Student: The target is an Hpt domain-containing protein from Hypnocyclicus thermotrophus.

Target sequence: MVIIMTNEELKKIFLENNNKILNNLDKNNDNYRQAIHKLCSIAMCFDDDIVIDLSIEIAENKENKKLVKEKLDNLNNYIQINYKNY

Starting nanobody sequence: QVQLVESGGGLVQAGGSLRLSCAASGAVSSLSLMTWFRQAPGKEREFVAAVILKVGIETYLPSVKGRFTISRDNAKNTVYLQMSSLKPEDTAVYYCGGFELSGGGSGIPKRYWGQGTQVTVSS

This is the structural model for those sequences.
């Protein structure tokens, strides 16, 4: 089966997953770990160096919740500015 | 600087298997991520698989998950893509990639590419 995803669907899934990370920052549970893993997968599909850079830095530092929050806010802002017509 | 050299491509029947290799040399400790991308004629480059070297997280394109496995041999600075259950739609040039995060001293992210290796899957 081939999964075809529009750019609009990719952006929606990315932002939804980012909200899952934000909603689970104060928890160290499976939802948080799964959302971090999914962040990397979605970021690779964007194939955008800035998206990849921020996403991988978050994944490498998933236990530093302040850093994760900060970088995720930057990532969300970047997506809203550079992909706003999606 | 990092150099990446792919090998292991070739012609294979549908349902068959191949193992691609990517040997990294140079400043390999600067890499945070090693990847496989592919590009079929007339199509855009497509992500296939990646591994985050520091934490070992592996990610895959949904259409290849369960069929392809990324792995590495740290002693050889080599990353592999084990491909099984190959389909004609997997036909492409496969590129190894490396990614250096912006925090690695230069202040900008750097991406490295190999020359590519052809994979052809016949029906």
């Amino acid at each position: 089966m081939v999964i075809i995803m529009t750019n609009e669907e990719l952006k929606k899934i990315f932002l939804e997953n980012n909200n899952k990370i934000l909603n689970n920052l104060d928890k160290n549970n499976d939802n948080y770990r799964q959302a971090i893993h999914k962040l990397c997968s979605i970021a690779m599909c964007f194939d955008d160096d800035i998206v990849i850079d921020l996403s991988i830095e978050i994944a490498e530092n998933k236990e530093n919740k302040k850093l994760v929050k900060e970088k995720l806010d930057n990532l969300n802002n970047y997506i809203q500015i550079n992909y706003k017509n999606y | 600087q990092v150099q990446l050299v792919e090998s292991g491509g070739g012609l294979v029947q549908a349902g068959g298997s191949l193992r691609l290799s990517c040997a990294a040399s140079g400043a390999v400790s600067s890499l945070s991520l090693m990847t496989w991308f592919r590009q079929a004629p007339g199509k855009e480059r497509e992500f296939v698989a990646a591994v985050i070297l520091k934490v070992g997280i592996e990610t895959y394109l949904p259409s290849v998950k369960g069929r392809f496995t990324i792995s590495r041999d740290n002693a050889k600075n080599t990353v592999y893509l084990q491909m099984s259950s190959l389909k004609p739609e997997d036909t492409a040039v496969y590129y190894c990639g490396g990614f250096e995060l912006s925090g690695g001293g230069s202040g900008i992210p750097k991406r490295y590419w190999g020359q590519g290796t052809q994979v052809t899957v016949s029906s």

All structures and changes in binding here are predictions, not measurements.

Numbering sequentially along each chain, what does the swap E58P in the binder's CDR2 do?

Tutor: It ranks far lower. The backbone of E58 hydrogen bonds to the target's H37, and with proline there is no reliable model of the complex. Proline lacks an amide hydrogen and restricts the backbone, so it may disrupt the geometry that bond needs.

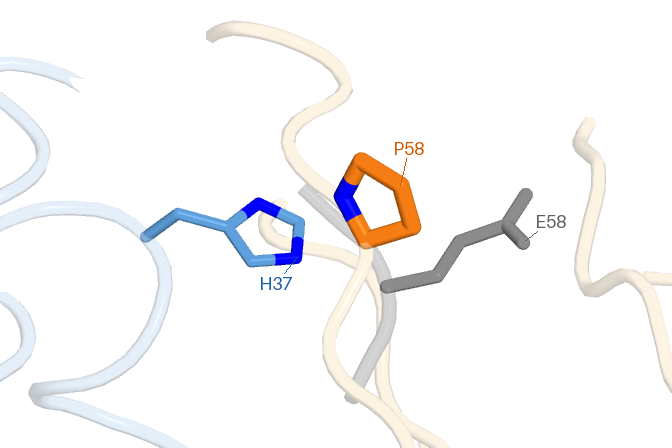
E58P beside target H37, with the old side chain in gray, the new one in orange and target residues in blue. Here and below, any dashes link polar atoms that lie close in one sampled model; the text counts only contacts that most of the models share.

Student: What about I52G, also in CDR2?

Tutor: Predicted affinity decreases sharply. The binder's I52 rests against the target's C40, I56 and E60. Glycine removes that hydrophobic side chain and loosens the loop, which may be why the variant finds no dependable placement.

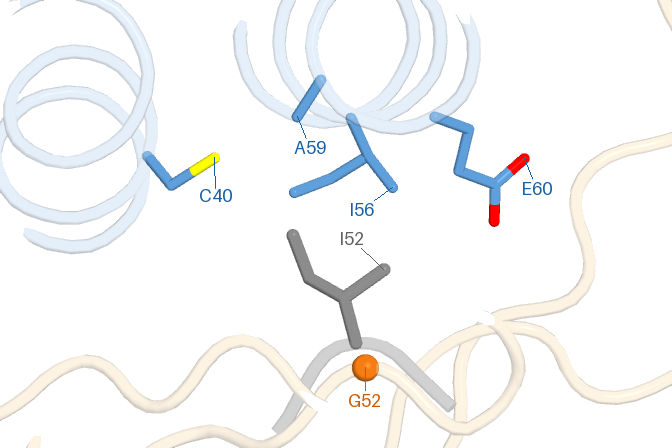
I52G laid onto the earlier design's pose, near target C40, I56, A59 and E60.

Student: And I52Y at the same position?

Tutor: This is also a much poorer predicted binder, with an uncertain binding mode. Tyrosine has plenty of surface, but its rigid ring may not fit where isoleucine does. Taken with glycine, this suggests the site suits a medium-sized aliphatic side chain.

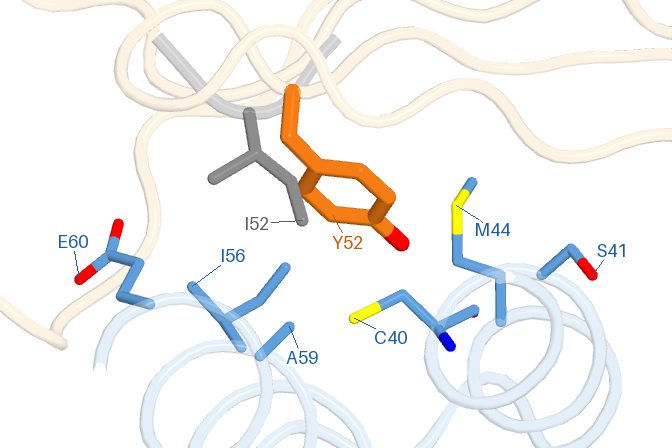
I52Y with target C40, M44, I56 and E60.

Student: How does R111V fare, in CDR3?

Tutor: The calculation strongly disfavors it. The binder's R111 forms salt bridges with D47 and D49, where a target loop meets a helix. Valine is short and uncharged, so it cannot replace them, and the complex is no longer modelled convincingly.

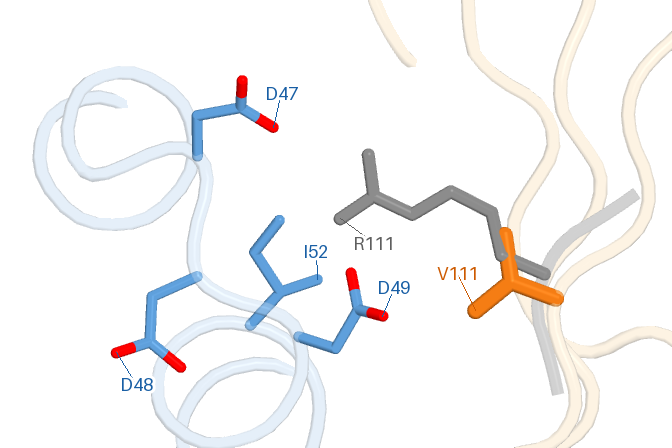
R111V with target D47, D48, D49 and I52.

Student: What happens with K54Y in CDR2?

Tutor: It is expected to be a much weaker binder. The binder's K54 lies against the target's E60. Tyrosine exchanges a flexible, positive side chain for a bulky neutral ring, plausibly a poor match for that acidic spot, though the structure is too uncertain to show why.

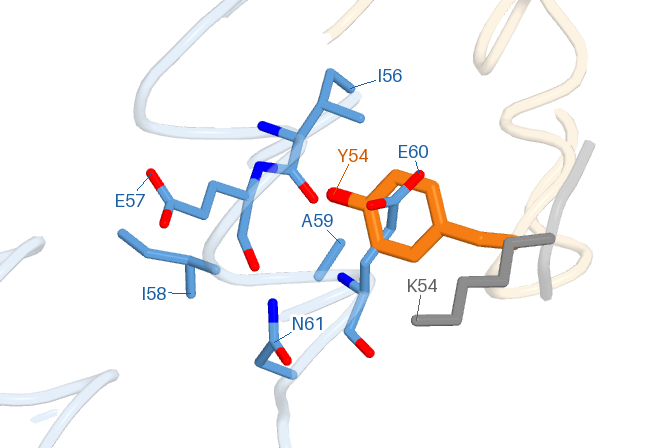
K54Y laid onto the earlier design's pose, near target E57, E60 and N61.

Student: And the CDR2 swap I57V?

Tutor: It ranks far below the baseline. The binder's I57 only grazes the target's H37 and A59, yet removing a single carbon leaves no trustworthy docking arrangement. The contacts do not explain so large an effect.

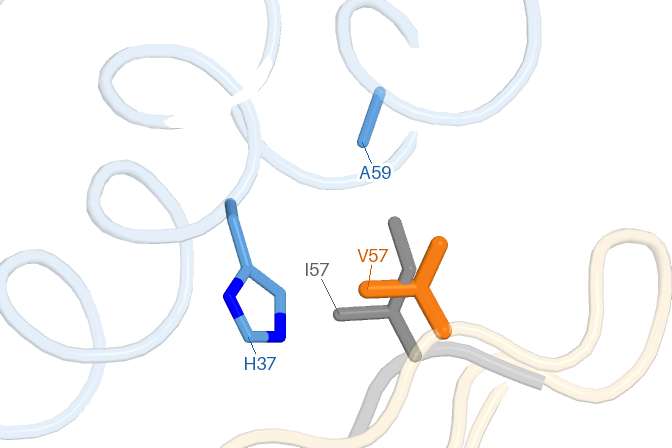
I57V with target H37 and A59.

Student: Back in CDR3, what does R111N do?

Tutor: Predicted affinity decreases steeply, and the binder's placement is again unclear. Asparagine can hydrogen bond, but like valine it lacks the charge and reach for salt bridges to the target's D47 and D49. Polarity alone appears insufficient here.

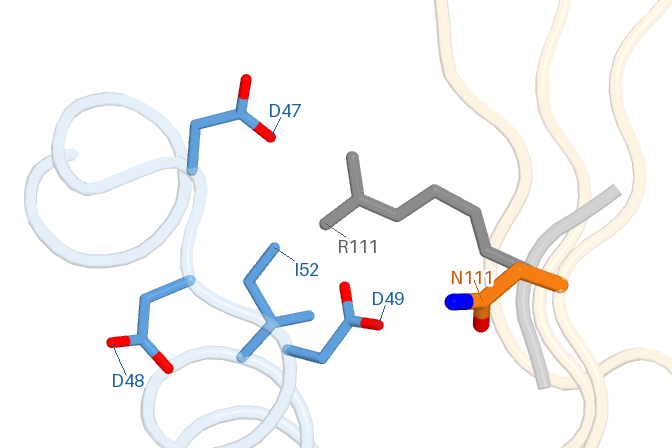
R111N laid onto the earlier design's pose, near target D47, D48 and D49.

Student: How about S102E in the same loop?

Tutor: It is heavily disfavored by the calculation. The binder's S102 hydrogen bonds to the target's D53 through both backbone and side chain. The variant has no credible bound structure, probably because glutamate brings a larger, negative group up to that aspartate.

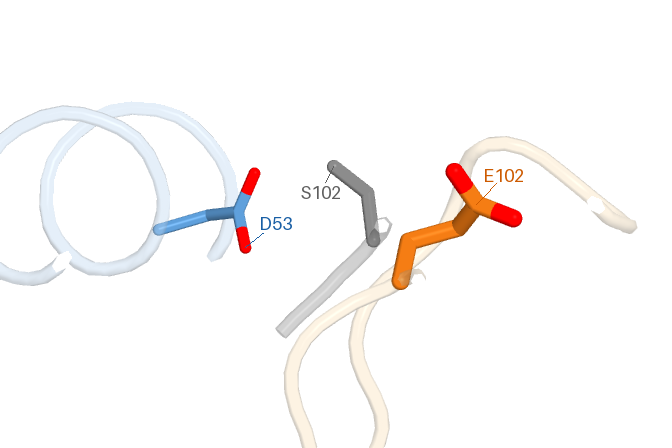
S102E with target D53.

Student: What about its neighbor, with L101R?

Tutor: That is a better predicted binder, and it becomes the baseline. L101 packs against D53, I56 and E57 on a target helix. Arginine keeps the packing on I56 and E57, adds salt bridges to D53 and E57, and hydrogen bonds to the backbone of D53. The binder's F99 also gains contact with the target's I56. Arginine likely suits this mixed surface because its stem can pack while its tip pairs with the acids.

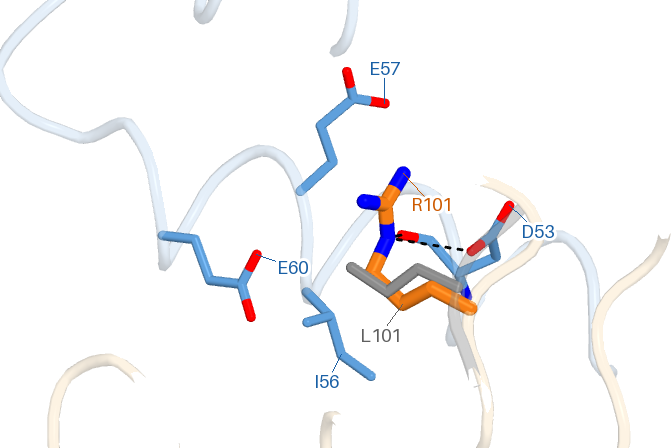
L101R with target D53, I56, E57 and E60.

Student: With R101 in place, what does I57F do in CDR2?

Tutor: It ranks lower. In this baseline the binder's I57 packs against the target's H37, while phenylalanine touches A59 and K62 as well. The ring may fit awkwardly, but the contacts give no clear cause. Touching more of the target does not guarantee a better prediction.

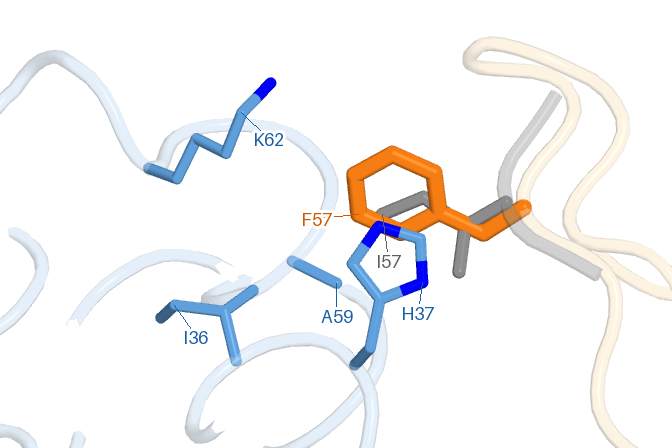
I57F with target I36, H37, A59 and K62.

Student: And F99Y in CDR3?

Tutor: Expect a far weaker binder. The binder's F99 sits against the target's D49, I52, D53 and I56. Tyrosine keeps most of that packing and hydrogen bonds to the backbone of D49 and D53, but the binder's R101 loses its bond to the D53 backbone. Accommodating the hydroxyl may cost more than its new bonds repay.

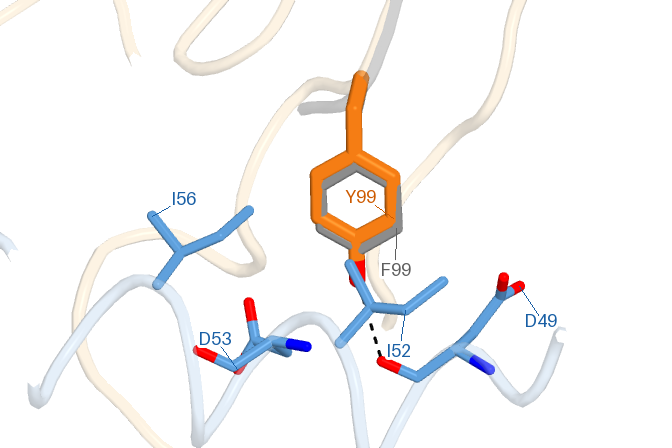
F99Y with target D49, I52, D53 and I56.

Student: What does T59M in CDR2 do?

Tutor: Predicted affinity increases, so M59 joins R101 in the baseline. Threonine packs against the target's S41, whereas methionine reaches C40 too. The binder's framework residue F47 also picks up contact with the target's C45. A longer, flexible, nonpolar side chain seems to cover this stretch of helix better.

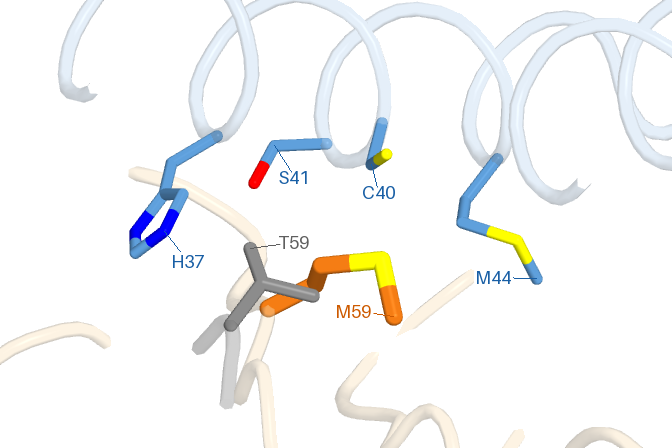
T59M with target H37, C40, S41 and M44.

Student: What if that position then takes M59Y?

Tutor: The result is a poorer predicted binder. Tyrosine retains the target's C40 and S41 and adds H37, but contacts disappear elsewhere: binder F37 with target M44, binder V55 with target E60, and binder I57 with target H37. The stiff ring may shift the binder where methionine can bend to fit.

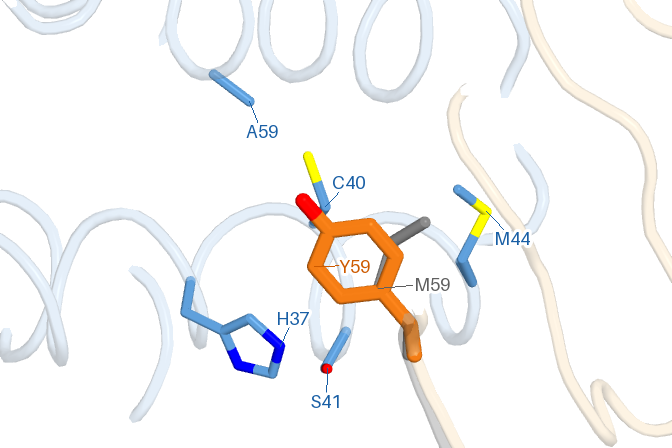
M59Y with target H37, C40, S41 and M44.

Student: How does I57L turn out in that loop?

Tutor: It is favored by the calculation, and L57 is carried into the baseline. Leucine packs against the target's H37 just as isoleucine does, and the binder's F47 loses contact with the target's C45, so the contacts do not account for the gain. Given the valine and phenylalanine trials, both size and branching may matter here.

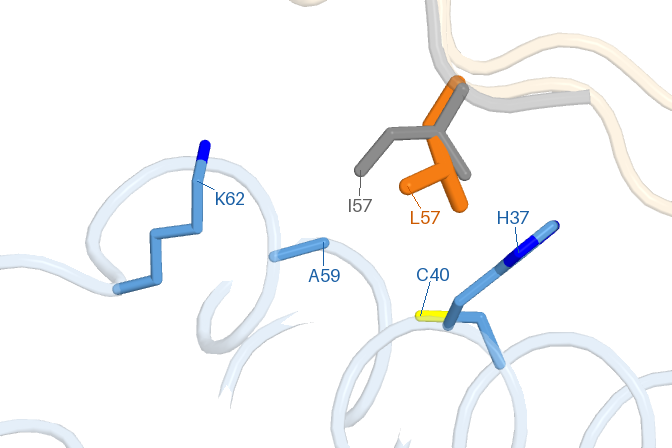
I57L with target H37, C40, A59 and K62.

Student: What about K54G, also in CDR2?

Tutor: Predicted affinity decreases. Lysine's packing against the target's E60 is gone, and glycine makes no lasting contact in its place. The binder's R101 also loses its hydrogen bond to the backbone of the target's D53. As with tyrosine, giving up a long, positive side chain near E60 seems costly.

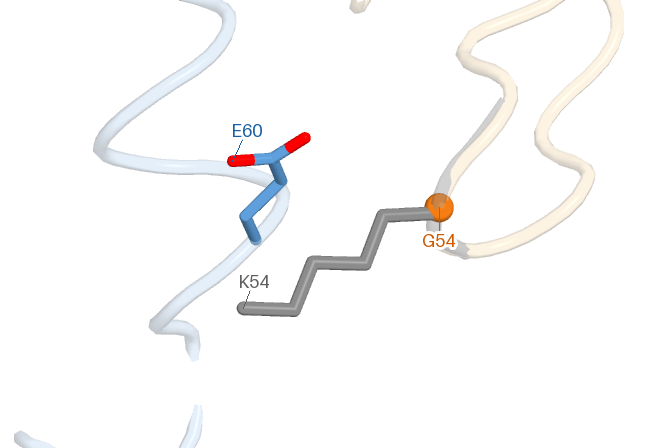
K54G with target E60.

Student: And K54R?

Tutor: It ranks about the same, so the baseline keeps lysine. Arginine preserves the packing on the target's E60 and adds a salt bridge to it. Either long, basic residue appears to serve, and the bridge may add little because water competes for both charges.

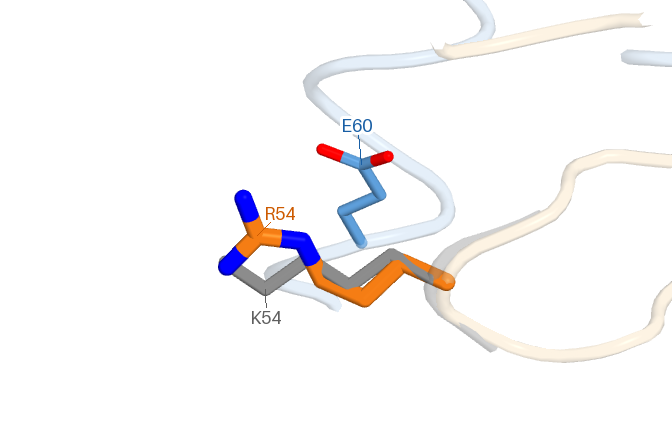
K54R with target E60.

Student: Which design comes out best overall?

Tutor: The one carrying I57L, T59M and L101R, which ranks far higher than the starting nanobody and has a confidently modelled interface.

Final sequence: QVQLVESGGGLVQAGGSLRLSCAASGAVSSLSLMTWFRQAPGKEREFVAAVILKVGLEMYLPSVKGRFTISRDNAKNTVYLQMSSLKPEDTAVYYCGGFERSGGGSGIPKRYWGQGTQVTVSS

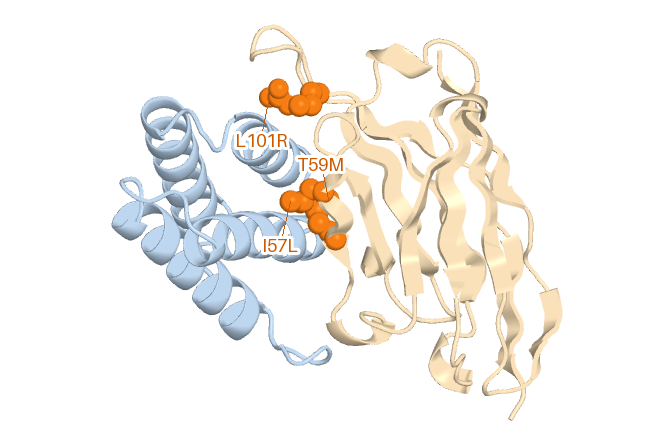
The whole final complex, with the target in pale blue, the binder in pale orange and the side chains that differ from the start as orange spheres.

Student: What does this target want from a binder?

Tutor: The predictions favor long, positive side chains facing its acidic residues: binder R111 at target D47 and D49, R101 at D53 and E57, and lysine or arginine at binder position 54 beside E60. They also favor the small hydrogen-bonding S102 at the target's D53.

For packing, they favor binder F99 against target I52 and I56, binder I52 against target I56 and E60, L57 against target H37, and M59 across target C40 and S41. The binder's L33, F37 and F47 cover the target's M44, and its R45 pairs with D47, though no trial tests those positions.

On the binder, the predictions disfavor an acid at 102, proline at 58 where the backbone bonds to the target, a hydroxyl on the ring at 99, and short neutral residues at 111. They also count against trimming 52 or 54 to glycine or 57 to valine, and against the aromatic rings tried at 52, 54, 57 and 59. Matching charge and shape appears to matter more than adding contacts.